Antibody Fv variants against the KBTBD12 BTB domain

The target was the BTB domain of human Kelch repeat and BTB domain-containing protein 12.

Target sequence: IDVVLTAEGEKFPCHRLVLAAFSPYFKAMFTCGLLECNQREVILYDITAESVSVLLNYMYNAALEINN

Starting Fv, numbered sequentially along each chain: VH: QVQLVQSGAEVKKPGASVKVSCKAFGYTFTRYLIHWVRQAPGQGLEWVGWINPNNGNTNYAQKFQGRVTMTRDTSISTAYMELSRLRSDDTAVYYCARAEILFLSFDIWGQGTMVTVSS VL: DIQMTQSPSSVSASVGDRVTIACRASESVGLFLNWYQQRPGKAPQLLIYAASFRASGVPSRFSGSGSGTDFTLTINSLQPEDFATYYCQQSYDYPLTFGGGTKLEIK

All structures and binding effects described here were predicted, and none was measured.

1. The first mutant combined heavy-chain N57H and L102M. N57 had rested on target C32, and L102, in CDR-H3, on target L44, I47 and L55. Predicted binding was essentially unchanged, and the parent sequence was kept. H57 lay against target L34 instead, while M102 kept the leucine's partners and added target F26. Methionine apparently served as a comparable hydrophobic filler here.

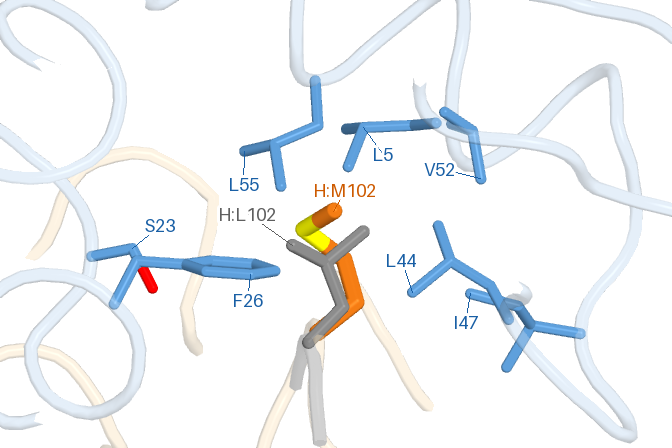
Heavy-chain L102M near target F26, L44, I47 and L55, with the old side chain in gray, the new one in orange and target residues in blue. Only one of the repeated predictions is pictured each time, with dashes for its possible hydrogen bonds; the text counts only contacts that most of the models share.

2. Heavy-chain R31H and N52D changed two hydrogen-bonding residues: R31 in CDR-H1 had bonded to and leaned on target Y45, and N52 in CDR-H2 had bonded to target Y25. The pair was expected to enhance affinity and entered the parent sequence. Both replacements preserved those interactions, and heavy-chain L102 gained target V52. A carboxylate may accept the tyrosine's hydrogen bond more strongly than an amide does, but the two contributions could not be separated.

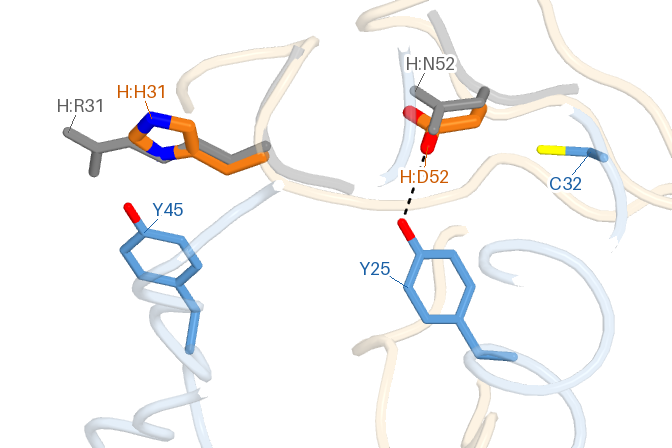
Heavy-chain R31H and N52D with target Y25, C32 and Y45.

3. Heavy-chain I101V was made with light-chain F53L and Y94L. I101 had touched target Y25 and L44, F53 had covered target E50, S51 and V54, and Y94 had contacted target P24 and A28, hydrogen-bonding to the proline's backbone. The calculation disfavored this mutant, and it was dropped. V101 kept only Y25, L53 merely grazed S51, and L94 touched P24 without the bond. All three smaller side chains covered less of the target, so any could have contributed.

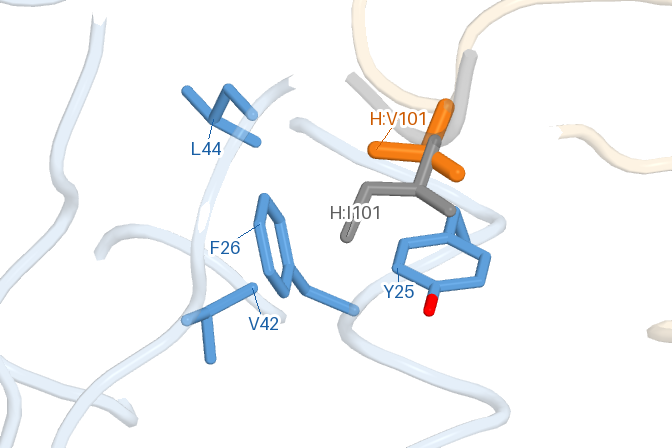
Heavy-chain I101V with target Y25, F26, V42 and L44.

4. Heavy-chain I101V was next paired with light-chain Y92F. I101 had contacted target Y25 and L44, whereas Y92 in CDR-L3 had only brushed target F22, P24 and K27. The result was computed to be neutral, and the parent sequence stood. V101 again lost L44, while F92 settled against F22. Either the shorter valine cost little, pointing to the light-chain mutations in mutant 3, or gains elsewhere offset it.

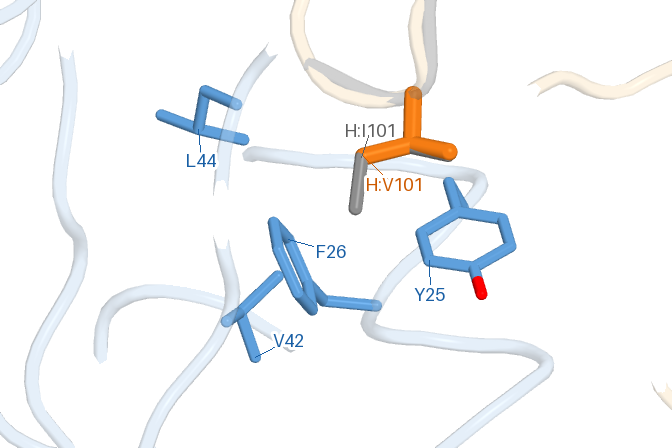
Heavy-chain I101V beside target Y25 and L44.

5. This mutant carried the heavy-chain reversion D52N and light-chain F53L. D52 had hydrogen-bonded to target Y25, and F53 in CDR-L2 had lain across the target helix at E50, S51 and V54. It was predicted to bind far worse and was discarded. N52 bonded to target Y25 and E36, but L53 reached only S51, and heavy-chain L102 lost target L44. Several new hydrogen bonds did not compensate, suggesting that the aromatic cover, the aspartate or both mattered more.

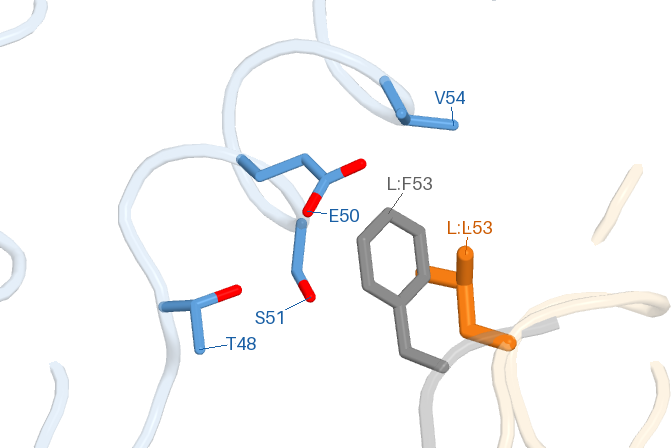
Light-chain F53L with target T48, E50, S51 and V54.

6. Heavy-chain L33W was combined with light-chain Y92F. L33 in CDR-H1 had sat against target Y25, and Y92 had skimmed target F22, P24 and K27. This was a much poorer predicted binder, so neither mutation was kept. W33 still met Y25 and F92 met F22, but heavy-chain W50 lost Y25, and the hold of CDR-H1 on target Y45 loosened. Since Y92F had been tolerated in mutant 4, crowding by the bulky tryptophan was the likelier cause.

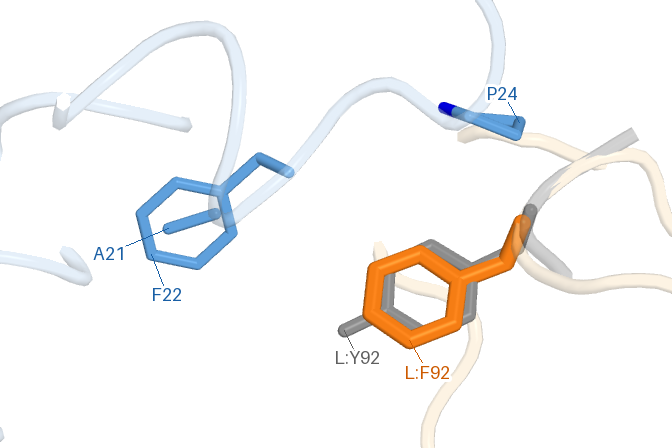
Light-chain Y92F with target A21, F22 and P24.

7. Heavy-chain D107H came with light-chain F32N and F53Y. D107 had sat near the like-charged target D46, F32 had contacted target F22, P24 and L55, and F53 had covered target E50, S51 and V54. The set was expected to reduce affinity and was not retained. H107 touched D46 and bonded to its backbone, but N32 scarcely reached F22 and L55, and Y53 lost V54. Lost hydrophobic contact probably outweighed any relief of charge repulsion.

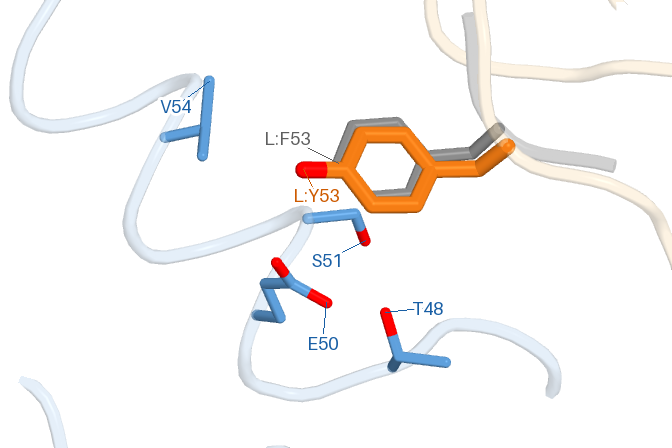
Light-chain F53Y with target T48, E50, S51 and V54.

8. Heavy-chain H31N was tested alone, replacing a histidine that had both touched and hydrogen-bonded to target Y45. The calculation showed no clear preference, and H31 stayed. N31 kept the contact without the bond, and light-chain L31 lost target L55 and Y58. The hydrogen bond to Y45 therefore seemed to contribute little.

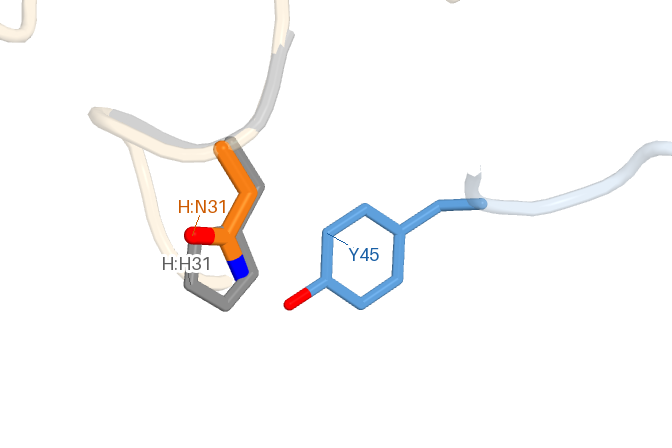
Heavy-chain H31N beside target Y45.

9. Heavy-chain Y32H, E100D and I101V were introduced together. Y32 had contacted target Y45 and D46, hydrogen-bonding to the latter, E100 had touched target I47, and I101 had touched target Y25 and L44. The mutant was favored by the calculation and became the parent sequence. H32 kept the D46 interactions, D100 kept I47 and V101 kept Y25, while light-chain Y92 closed onto target F22. Smaller side chains may have let the loops seat more comfortably, although the contacts did not clearly explain the gain.

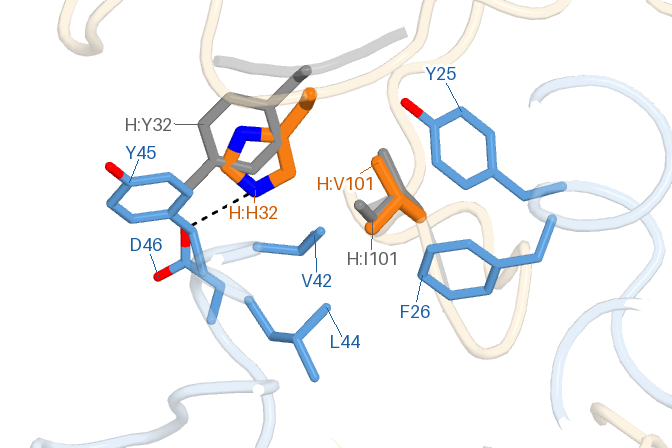
Heavy-chain I101V and Y32H with target Y25, L44, Y45 and D46.

10. Heavy-chain A99S altered a CDR-H3 residue that had made no lasting contact with the target. It was computed to be slightly favorable and was carried forward. S99 did not engage the target either. The added hydroxyl might have influenced the loop's shape, but the contacts offered no explanation.

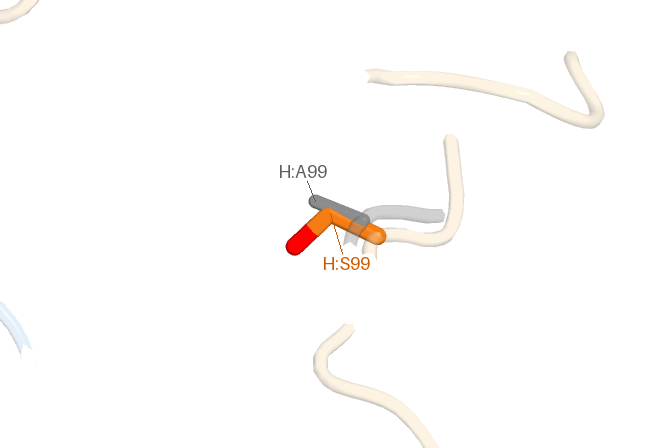
Heavy-chain A99S, with no target residue near enough to be drawn.

11. Heavy-chain D100N was paired with light-chain Y92L. D100 had rested on target I47, and Y92 on target F22. The mutant was predicted to bind worse, leaving the parent sequence unchanged. N100 still touched I47, but L92 only grazed F22 and its neighbors, and heavy-chain L102 lost target F26. Leucine may have been a poor substitute for a ring against F22, though removal of the aspartate's charge could also have mattered.

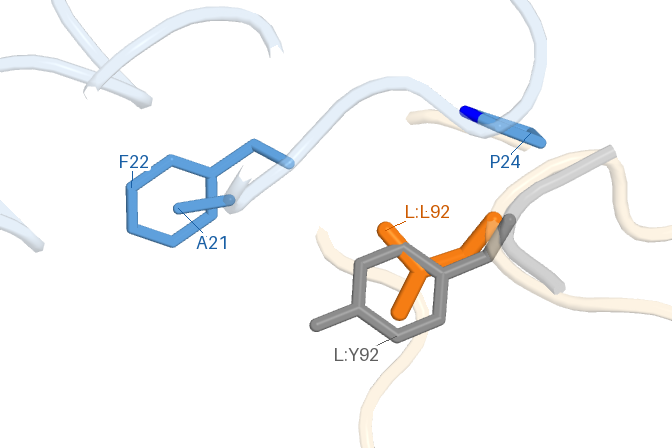
Light-chain Y92L with target A21, F22 and P24.

12. This mutant combined heavy-chain H31Y, R98M and L102M. H31 had hydrogen-bonded to target Y45, R98 had formed a salt bridge with target D46, and L102 had nestled among target F26, L44, I47, V52 and L55. The calculation strongly disfavored it, and it was set aside. Y31 touched Y45 without bonding, M98 had no stable target partner, and M102 contacted target L5, L44 and I47. Because L102M and loss of the Y45 bond had each been tolerated earlier, the broken salt bridge was the leading suspect, though it was not tested alone.

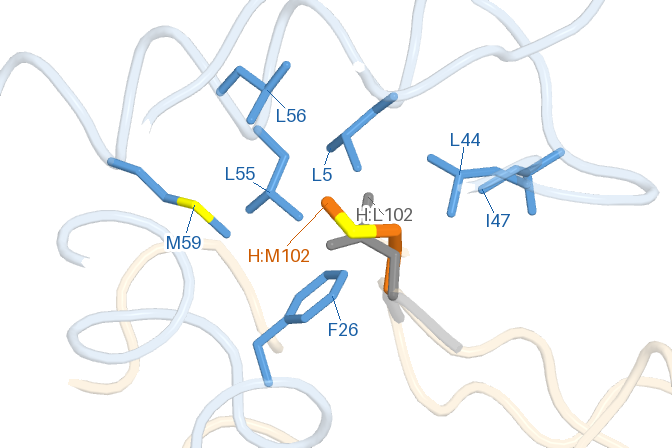
Heavy-chain L102M among target L5, F26, L44, I47 and L55.

13. Heavy-chain N57M and T58I changed adjacent CDR-H2 residues. N57 by now only brushed target E36, and T58 had no persistent target contact. The mutant was a slightly better predicted binder and replaced the parent sequence. M57 spread over target Y25, A28, M29 and C32, while I58 remained out of contact. A flexible nonpolar side chain plausibly suited this largely hydrophobic patch, although an indirect effect of I58 could not be excluded.

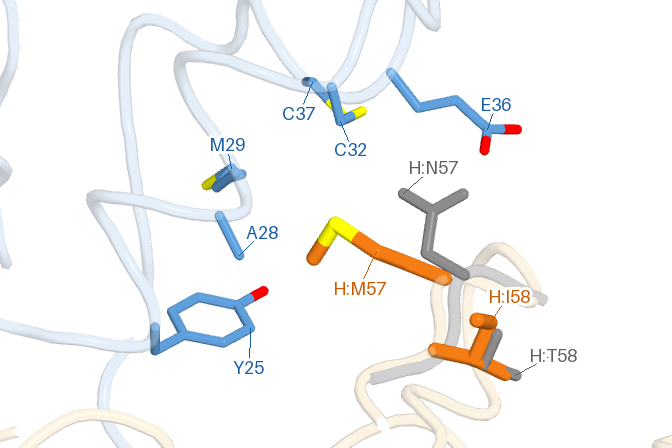
Heavy-chain N57M and T58I with target Y25, A28, M29 and C32.

14. Light-chain L31I and Y94L were made together. L31 in CDR-L1 had contacted target V54, L55 and Y58, and Y94 in CDR-L3 had lain on target P24 and bonded to its backbone. Expected affinity was about the same, and the parent sequence was retained. I31 kept only L55, and L94 touched P24 without the bond. New contacts elsewhere, including heavy-chain W50 with target P24, may have balanced the losses.

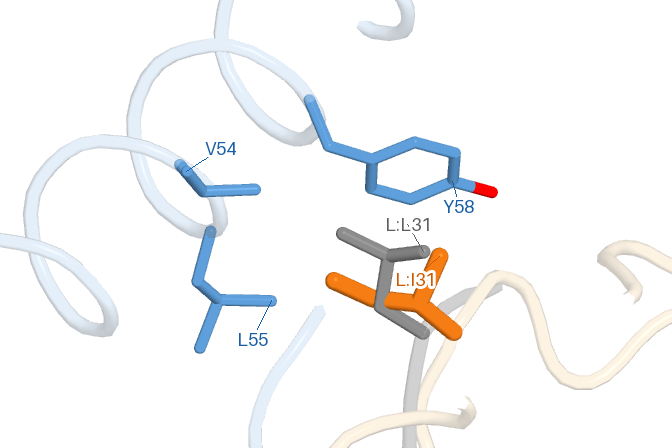
Light-chain L31I with target V54, L55 and Y58.

Mutant 13 was the best design overall and was predicted to bind far better than the starting Fv, with a confidently modelled interface. It carried heavy-chain R31H, Y32H, N52D, N57M, T58I, A99S, E100D and I101V, with the light chain unchanged.

Final sequence: VH: QVQLVQSGAEVKKPGASVKVSCKAFGYTFTHHLIHWVRQAPGQGLEWVGWIDPNNGMINYAQKFQGRVTMTRDTSISTAYMELSRLRSDDTAVYYCARSDVLFLSFDIWGQGTMVTVSS VL: DIQMTQSPSSVSASVGDRVTIACRASESVGLFLNWYQQRPGKAPQLLIYAASFRASGVPSRFSGSGSGTDFTLTINSLQPEDFATYYCQQSYDYPLTFGGGTKLEIK

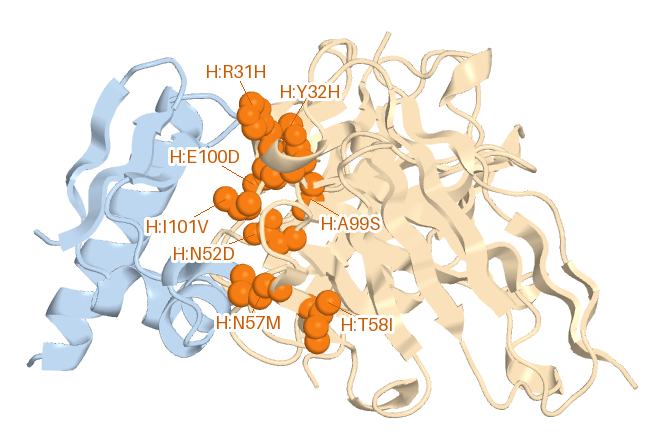
The final complex, with the target in pale blue, the binder in pale orange and side chains that differ from the start as orange spheres.

The predictions favored a hydrophobic center, with heavy-chain L102 and F103 against the target surface around I47 and L55. Light-chain aromatics extended it: F32 on target F22, L55 and M59, F53 across target E50, S51 and V54, and Y92 on target F22. Around target Y25, the preferred arrangement had modest aliphatic side chains at heavy-chain 33 and 101, an aspartate at 52 to accept a hydrogen bond, and a methionine at 57. At target D46, it had a salt bridge from heavy-chain R98 and a hydrogen bond from heavy-chain H32.

The hydrogen bonds from heavy-chain 31 and light-chain 94 appeared dispensable. The calculations argued against tryptophan at heavy-chain 33, loss of the positive charge at heavy-chain 98, and smaller nonaromatic residues at light-chain 32, 53 or 92. Mutants that turned heavy-chain D52 or D100 into asparagine were also disfavored. Most of these preferences were inferred from combined mutations, so the contribution of each position remained uncertain.